Q: The target is the ubiquitin-like protein FUBI: MQLFVRSRELHTLEVSGLETVAQIKAHVASLEGLTPEDKVVLLAGSPLQDEATLGQCGVEALTTLEVVGRMLEVGKRKMDRERRV
The starting nanobody is: QVQLVESGGGSVQAGGSLRLSCAASGYTSSLILMGWFRQAPGKEREGVAALFTDSGKPYYADSVKGRFTVSLDNAKNTVYLQMNSLKPEDTALYYCAALDADGYGTDPRTGWDYWGQGTQVTVSA

This is the structural model for those sequences.
Amino acid sequence: MQLFVRSRELHTLEVSGLETVAQIKAHVASLEGLTPEDKVVLLAGSPLQDEATLGQCGVEALTTLEVVGRMLEVGKRKMDRERRV
Amino acid sequence: QVQLVESGGGSVQAGGSLRLSCAASGYTSSLILMGWFRQAPGKEREGVAALFTDSGKPYYADSVKGRFTVSLDNAKNTVYLQMNSLKPEDTALYYCAALDADGYGTDPRTGWDYWGQGTQVTVSA
Repeated sequence: MQLFVRSRELHTLEVSGLETVAQIKAHVASLEGLTPEDKVVLLAGSPLQDEATLGQCGVEALTTLEVVGRMLEVGKRKMDRERRV
Repeated sequence: QVQLVESGGGSVQAGGSLRLSCAASGYTSSLILMGWFRQAPGKEREGVAALFTDSGKPYYADSVKGRFTVSLDNAKNTVYLQMNSLKPEDTALYYCAALDADGYGTDPRTGWDYWGQGTQVTVSA
């Protein structure tokens, strides 16, 4: 299945759902020429555990994930949630 | 803000075809993906098809590959879903969705930013 990952740019990944969040983070960092340190993977503002598989997180085809700096993730998620309604 | 308005839903017999349209308006210049999700009664909303707005490169859920085609008319900011060889299991409320380059992933299930109200597709046996 394919999913999208927003980081410095938008990436399209082919995945099985058996990959861990850590593996996705590392793959995206490699595509951008960066290391995955101090990064968090979010689904709609909610951080995913690095050890969880995509399947365990309920990630489905065409889902968009986000990779952000750990310090930025809290402020961005709170502001977004307050504006959604 | 971006508004998405779907049209083209309806009832059709199995094996038939429908074409959905989704017109985008408002501040559309920062949209990077547009696409279609669907939700059948008693099921979670699922991704159907998407494309990049700059290249038109399409992506499909496995359940619709070879039957559905997503396309974009940039001049009209309108994305289409051509649905062929329809099956009863394609019956659902079909939503247009868009991803903003500057967005935060406002939908908690999918991470997409903007949504239409949905258009019903019903496929009878």
Where do they meet?

A: All structures and outcomes here are computed, not measured. Numbering runs sequentially along each chain. The site spans target strand residues Gln2, Phe4, Arg6, Leu10, Thr12, Thr64 and Glu66, with loops at Leu43–Ala44 and Glu60–Thr63.

The binder's Ile32, Leu33, Ala50, Phe52, Tyr59, Leu99 and Trp112 cover the hydrophobic patch formed by target Phe4 and Leu10. Its CDR3 loop holds target Arg6 through a salt bridge from Asp113 and backbone hydrogen bonds from Asp100 and Gly103, while binder Thr110 pairs backbone to backbone with target Thr64.

Q: The first trial makes the binder substitutions Leu99Thr and Thr106Ser, both in CDR3. What happens?

A: It ranks worse than the start, which remains the current lead. Leu99 rests against target Leu10 and Thr64, whereas Thr106 has no lasting contact. The variant cannot be placed reliably, so its contacts are unknown. Smaller, more polar threonine may cover Leu10 poorly, though the substitutions are not separated.

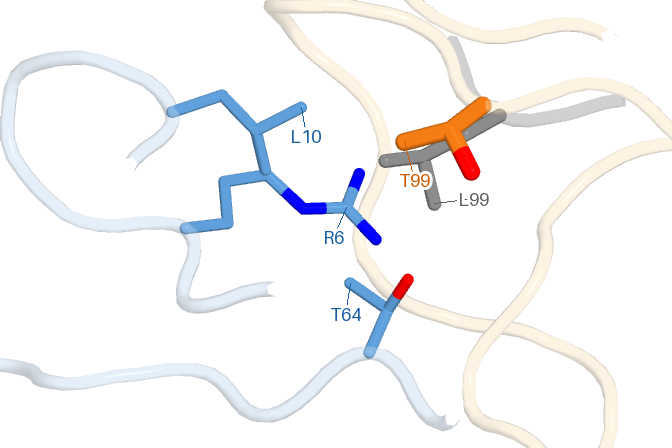
Leu99Thr near target Arg6, Leu10 and Thr64, with the old side chain gray, the new one orange and target residues blue. Here and below, any dashes link polar atoms that lie close in one sampled model; some don't hold up in repeat predictions, and the text doesn't count them.

Q: What about Leu33Phe in CDR1 with Phe52Trp in CDR2?

A: This ranks worse. Both original residues lie against target Phe4 and Leu10, and no dependable binding mode emerges after the change. Enlarging both may crowd a patch that is already covered.

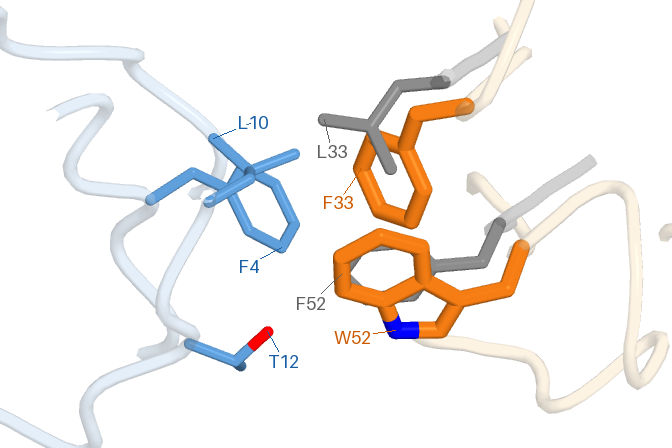
Phe52Trp and Leu33Phe beside target Phe4, Leu10 and Thr12.

Q: How do Asp100Ile and Pro108Arg fare in CDR3?

A: The ranking is about the same, so the current lead stays. Ile100 only grazes target Arg6, where Asp100 makes a backbone hydrogen bond. Arg108, like the proline, merely brushes target Leu43 and Ala44. Neither original side chain seems essential.

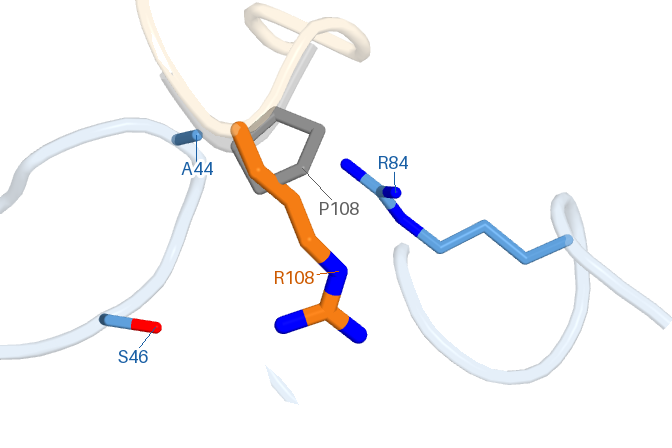
Pro108Arg near target Ala44, Ser46 and Arg84.

Q: And Thr106Phe with Gly111Ala, in the same loop?

A: The pair ranks worse. Thr106 has no regular partner and Gly111 lightly touches target Arg6, Leu43, Ala44 and Thr64; the variant's placement is uncertain. Glycine needs little room and adopts backbone angles that other residues resist, so even a methyl group might disturb the loop. Phe106 could also be responsible.

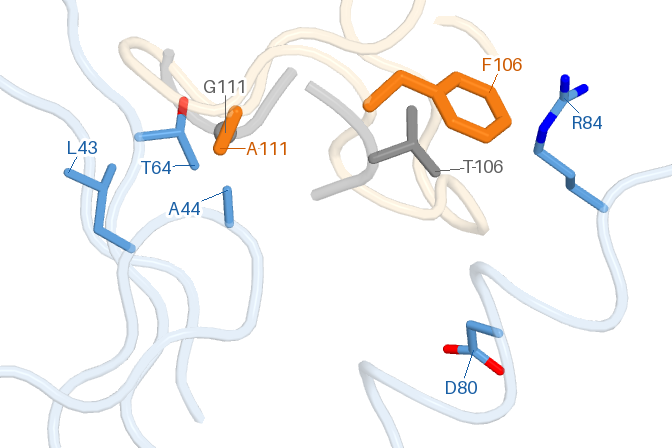
Gly111Ala and Thr106Phe with target Leu43, Ala44, Thr64, Asp80 and Arg84.

Q: What comes of Tyr59Gln in CDR2 and Trp112Met in CDR3?

A: They rank worse. Tyr59 lies over target Gln2, Phe4 and Thr12, hydrogen bonding to Thr12. Trp112 meets Phe4 and hydrogen bonds to target Thr64 and the Leu62 backbone. The variant has no trustworthy placement. Methionine lacks tryptophan's ring and NH donor, and losing both aromatics probably leaves Phe4 poorly covered.

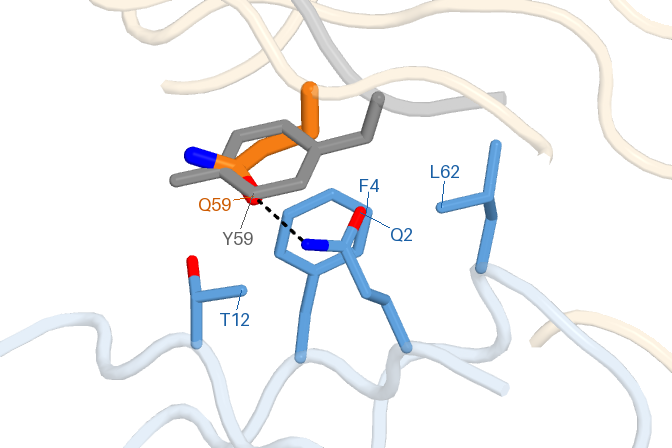
Tyr59Gln beside target Gln2, Phe4, Thr12 and Leu62.

Q: What about Tyr59Asn with Tyr104Arg in CDR3?

A: This ranks far better and becomes the current lead. Asn59 keeps target Gln2 and Phe4 but gives up Thr12. Tyr104 skims target Gly45, Glu66 and the C-terminal tail, while Arg104 skims Arg6, Ala44 and Gly45. Binder Gly111 gains a backbone hydrogen bond to target Thr64, and Trp112 trades its hydrogen bond there for packing. CDR3 may sit more comfortably, but these contacts do not clearly explain so large a gain.

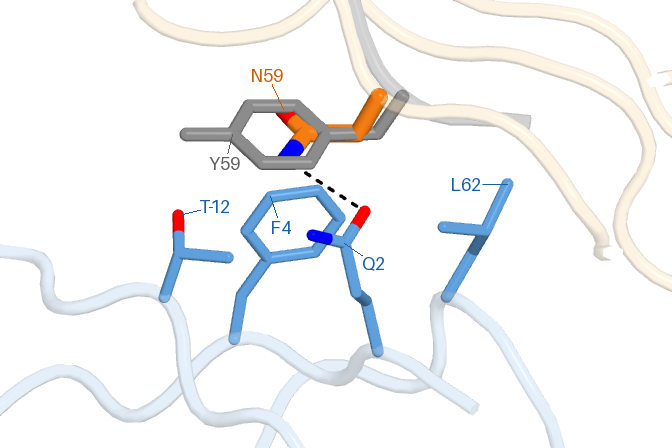
Tyr59Asn beside target Gln2, Phe4, Thr12 and Leu62.

Q: How do the CDR3 substitutions Arg104Ile and Gly111Thr compare?

A: They rank far worse. In the current lead, Arg104 touches the target only lightly and Gly111 hydrogen bonds to target Thr64; the variant finds no reliable position. Both new residues branch close to the backbone, which may restrict the loop's shape.

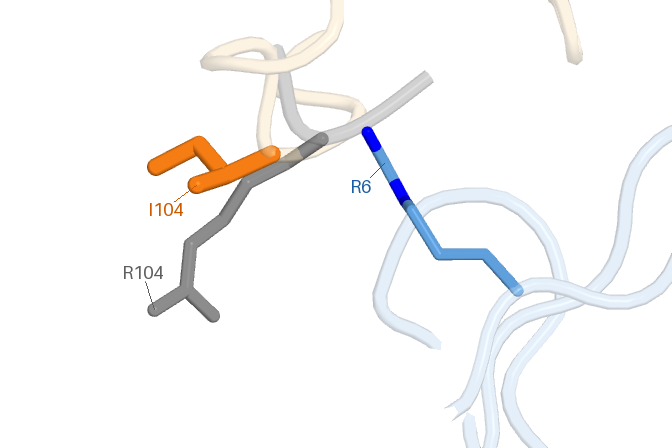
Arg104Ile near target Arg6, with the variant overlaid on the earlier design's pose.

Q: And Asp100Tyr with Gly103Arg, also in CDR3?

A: The result ranks worse. Tyr100 retains the backbone hydrogen bond to target Arg6. Arg103 loses glycine's bond to Arg6 and presses against that residue instead, while hydrogen bonding to target Thr64. Bringing positive charges together plausibly costs more than the new bond returns.

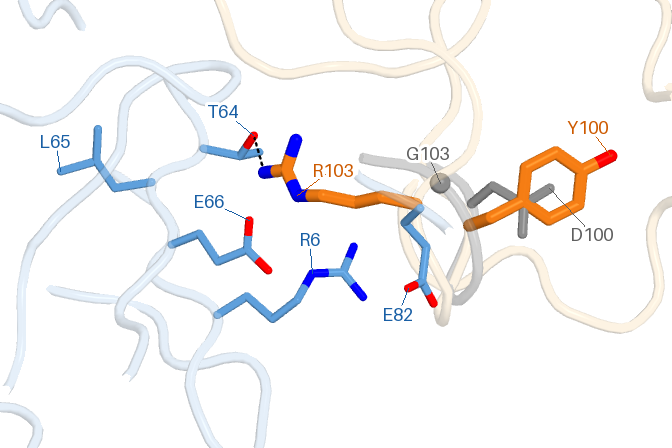
Gly103Arg and Asp100Tyr among target Arg6, Thr64, Leu65, Glu66 and Glu82.

Q: What happens with Phe52Lys and Asn59Tyr in CDR2?

A: The design ranks better and takes over as the current lead, keeping Arg104. Lys52 gives up phenylalanine's contact with target Phe4, but still lies along Leu10 and adds a hydrogen bond to Thr12. Lysine's hydrocarbon stem and polar tip may suit this edge of the patch. The restored Tyr59 regains its packing and hydrogen bond at Thr12, so the credit cannot be divided. Elsewhere, binder Arg109 gains a salt bridge with target Glu60, and binder Ala101 loses a backbone bond to Arg6.

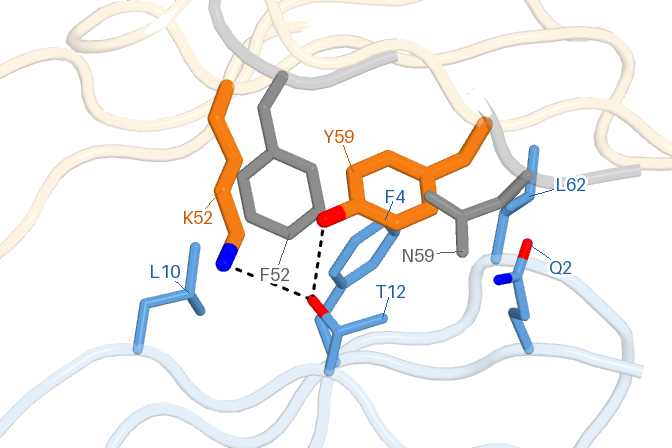
Asn59Tyr and Phe52Lys with target Gln2, Phe4, Leu10, Thr12 and Leu62.

Q: What about Gly103Trp and Gly105Val in CDR3?

A: Together they rank worse. Trp103 preserves the backbone hydrogen bond to target Arg6, and Val105 settles against target Ala44, which glycine only grazes. The contacts do not explain the decline; replacing both glycines with bulky residues may strain the loop.

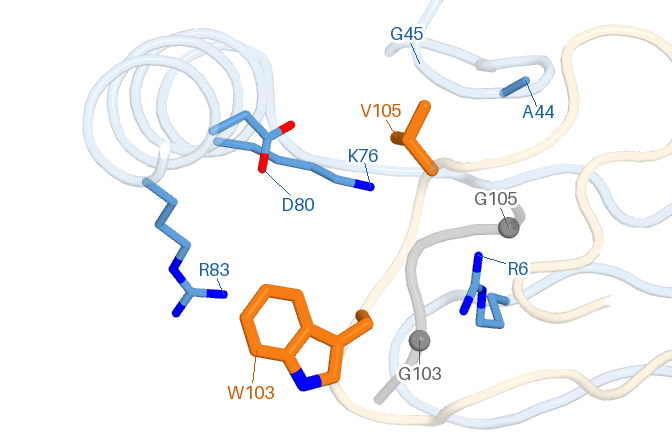
Gly103Trp and Gly105Val with target Arg6, Ala44, Gly45, Lys76, Asp80 and Arg83.

Q: How do the neighbouring Gly103Tyr and Arg104Trp do?

A: This variant ranks worse. Tyr103 loses the backbone bond to target Arg6 and meets Arg81 in the tail. In the current lead, Arg104 sits against the like-charged target Lys76; Trp104 instead spreads over Arg6, Glu66, Val68 and Arg77. Binder Lys52 also leaves target Leu10. The added contact brings no benefit, and the repeated declines suggest that position 103 prefers glycine.

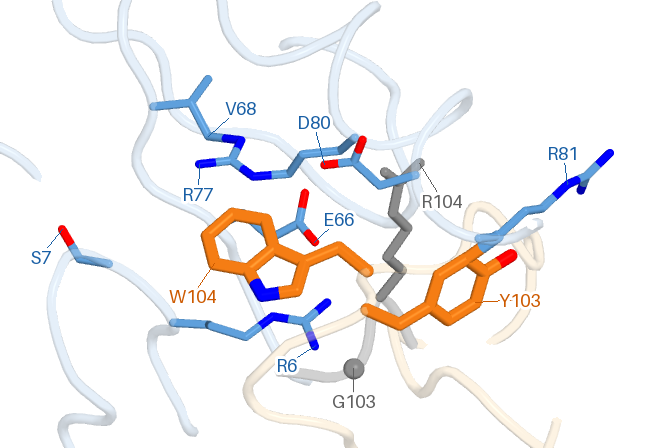
Arg104Trp and Gly103Tyr with target Arg6, Ser7, Glu66, Val68, Arg77, Asp80 and Arg81.

Q: And Ala101Pro with Asp107Ser, again in CDR3?

A: The ranking hardly moves, and the current lead stands. Before and after, position 101 just brushes target Arg6 and position 107 target Ala44. The binder loses Lys52's contact with Leu10, Tyr59's hydrogen bond to Thr12 and Arg109's salt bridge with Glu60, suggesting that these are dispensable.

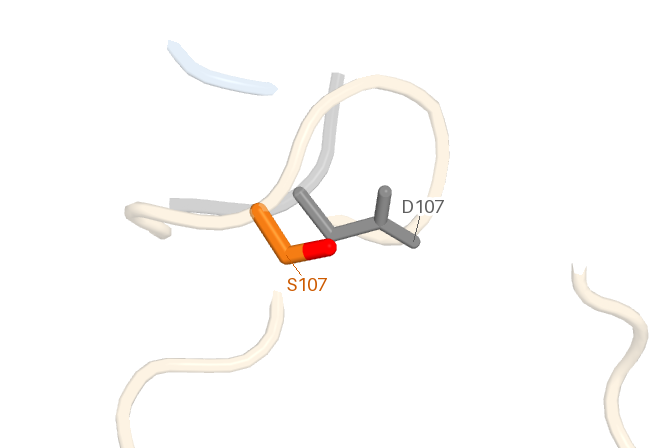
Asp107Ser, with no target residue close enough to be drawn.

Q: What follows from Asp100Lys and Gly111Asn in that loop?

A: They rank far worse. Lys100 keeps the backbone bond to target Arg6 but brings positive charge near it. Asn111 hydrogen bonds to the backbone of target Thr64, which Gly111 only grazes in the current lead, while binder Thr110 loses its backbone pairing there. The Lys52–Leu10 and Arg109–Glu60 contacts also go. Disrupted pairing would fit the poor showing of every Gly111 replacement, although none is tested alone.

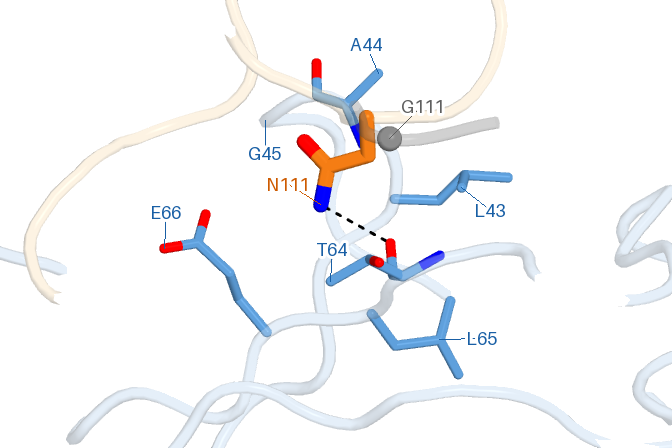
Gly111Asn with target Leu43, Ala44, Gly45, Thr64, Leu65 and Glu66.

Q: What about Asp100Ile with Gly105Ser?

A: These rank about level with the current lead and are not kept. Ile100 maintains the backbone bond to target Arg6, again suggesting that the aspartate side chain is unnecessary. Ser105 makes fuller contact with target Ala44 than glycine does, while binder Lys52 slips off Leu10.

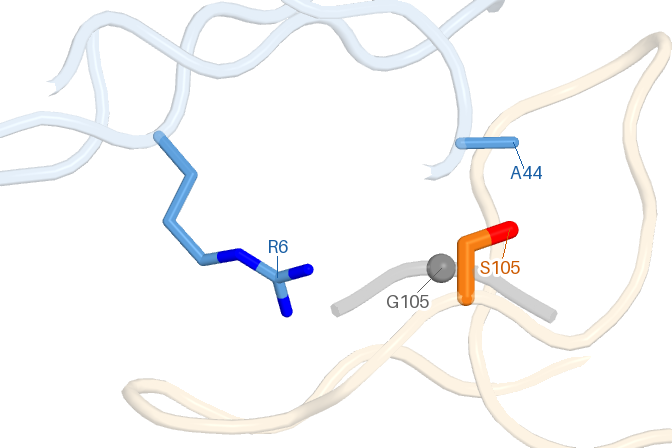
Gly105Ser near target Arg6 and Ala44.

Q: How do Asp102Tyr and Gly105Ala fare in CDR3?

A: The pair ranks better, giving a new current lead. Ala105 nestles against target Ala44, while neither Asp102 nor Tyr102 has a consistent partner. The Lys52–Leu10 and Arg109–Glu60 contacts disappear. A methyl group may suit Ala44 and steady the loop, but valine and serine reach it too without an improvement, so Tyr102 may contribute indirectly.

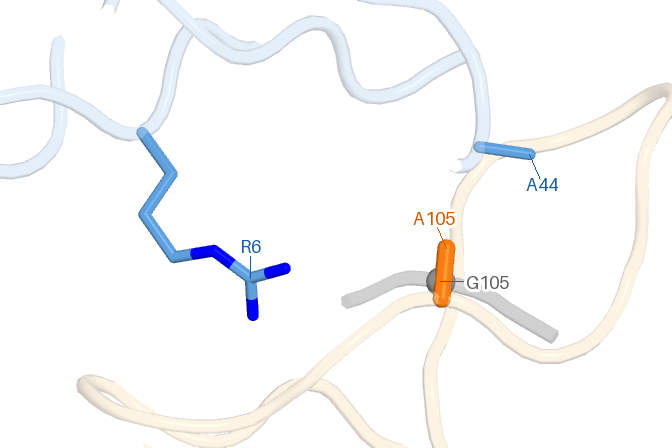
Gly105Ala near target Arg6 and Ala44.

Q: And Lys57Glu in CDR2 with Arg104Gln in CDR3?

A: There is little change in rank, so the current lead is retained. Position 57 makes no persistent contact with either charge, and Gln104 grazes target Arg6 just as arginine does. Binder Arg109 regains its salt bridge with target Glu60. Positive charge at 104 appears unnecessary.

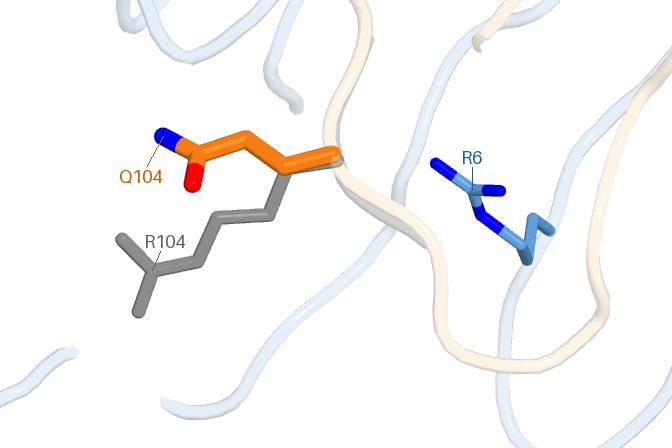
Arg104Gln near target Arg6.

Q: Which design is best overall?

A: The one carrying Phe52Lys, Asp102Tyr, Tyr104Arg and Gly105Ala, with Tyr59 restored. It ranks far better than the start, and its predicted interface is moderately confident. Its sequence is: QVQLVESGGGSVQAGGSLRLSCAASGYTSSLILMGWFRQAPGKEREGVAALKTDSGKPYYADSVKGRFTVSLDNAKNTVYLQMNSLKPEDTALYYCAALDAYGRATDPRTGWDYWGQGTQVTVSA

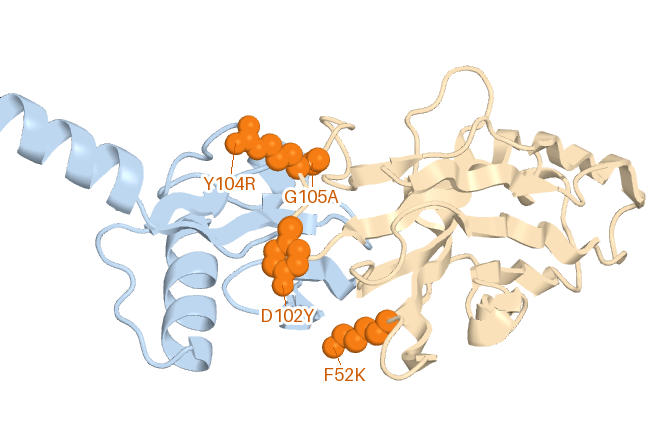
The final complex, with the target pale blue, the binder pale orange and side chains that differ from the start as orange spheres.

Q: What does this target want from a binder?

A: The predictions favor hydrophobic cover for target Phe4 and Leu10, supplied by binder Ile32, Leu33, Ala50 and the aromatic Tyr59 and Trp112. At the edge, Lys52 offers a hydrogen bond to target Thr12. Target Arg6 is met by Leu99, acidic Asp113 and the backbones of residues 100 and 103. Target Thr64 pairs with the Thr110 backbone, while Trp112 hydrogen bonds in the Leu62–Thr64 stretch.

They also favor glycine at binder positions 103 and 111, a small residue such as alanine at 105 facing target Ala44, and a flexible polar residue at 104. Because the substitutions come in pairs, these preferences are inferences. On that basis, avoid enlarging binder positions 33 and 52 together, shrinking Leu99 or Trp112, putting positive charge at 100 or 103 beside target Arg6, and disturbing the backbone pairing at target Thr64.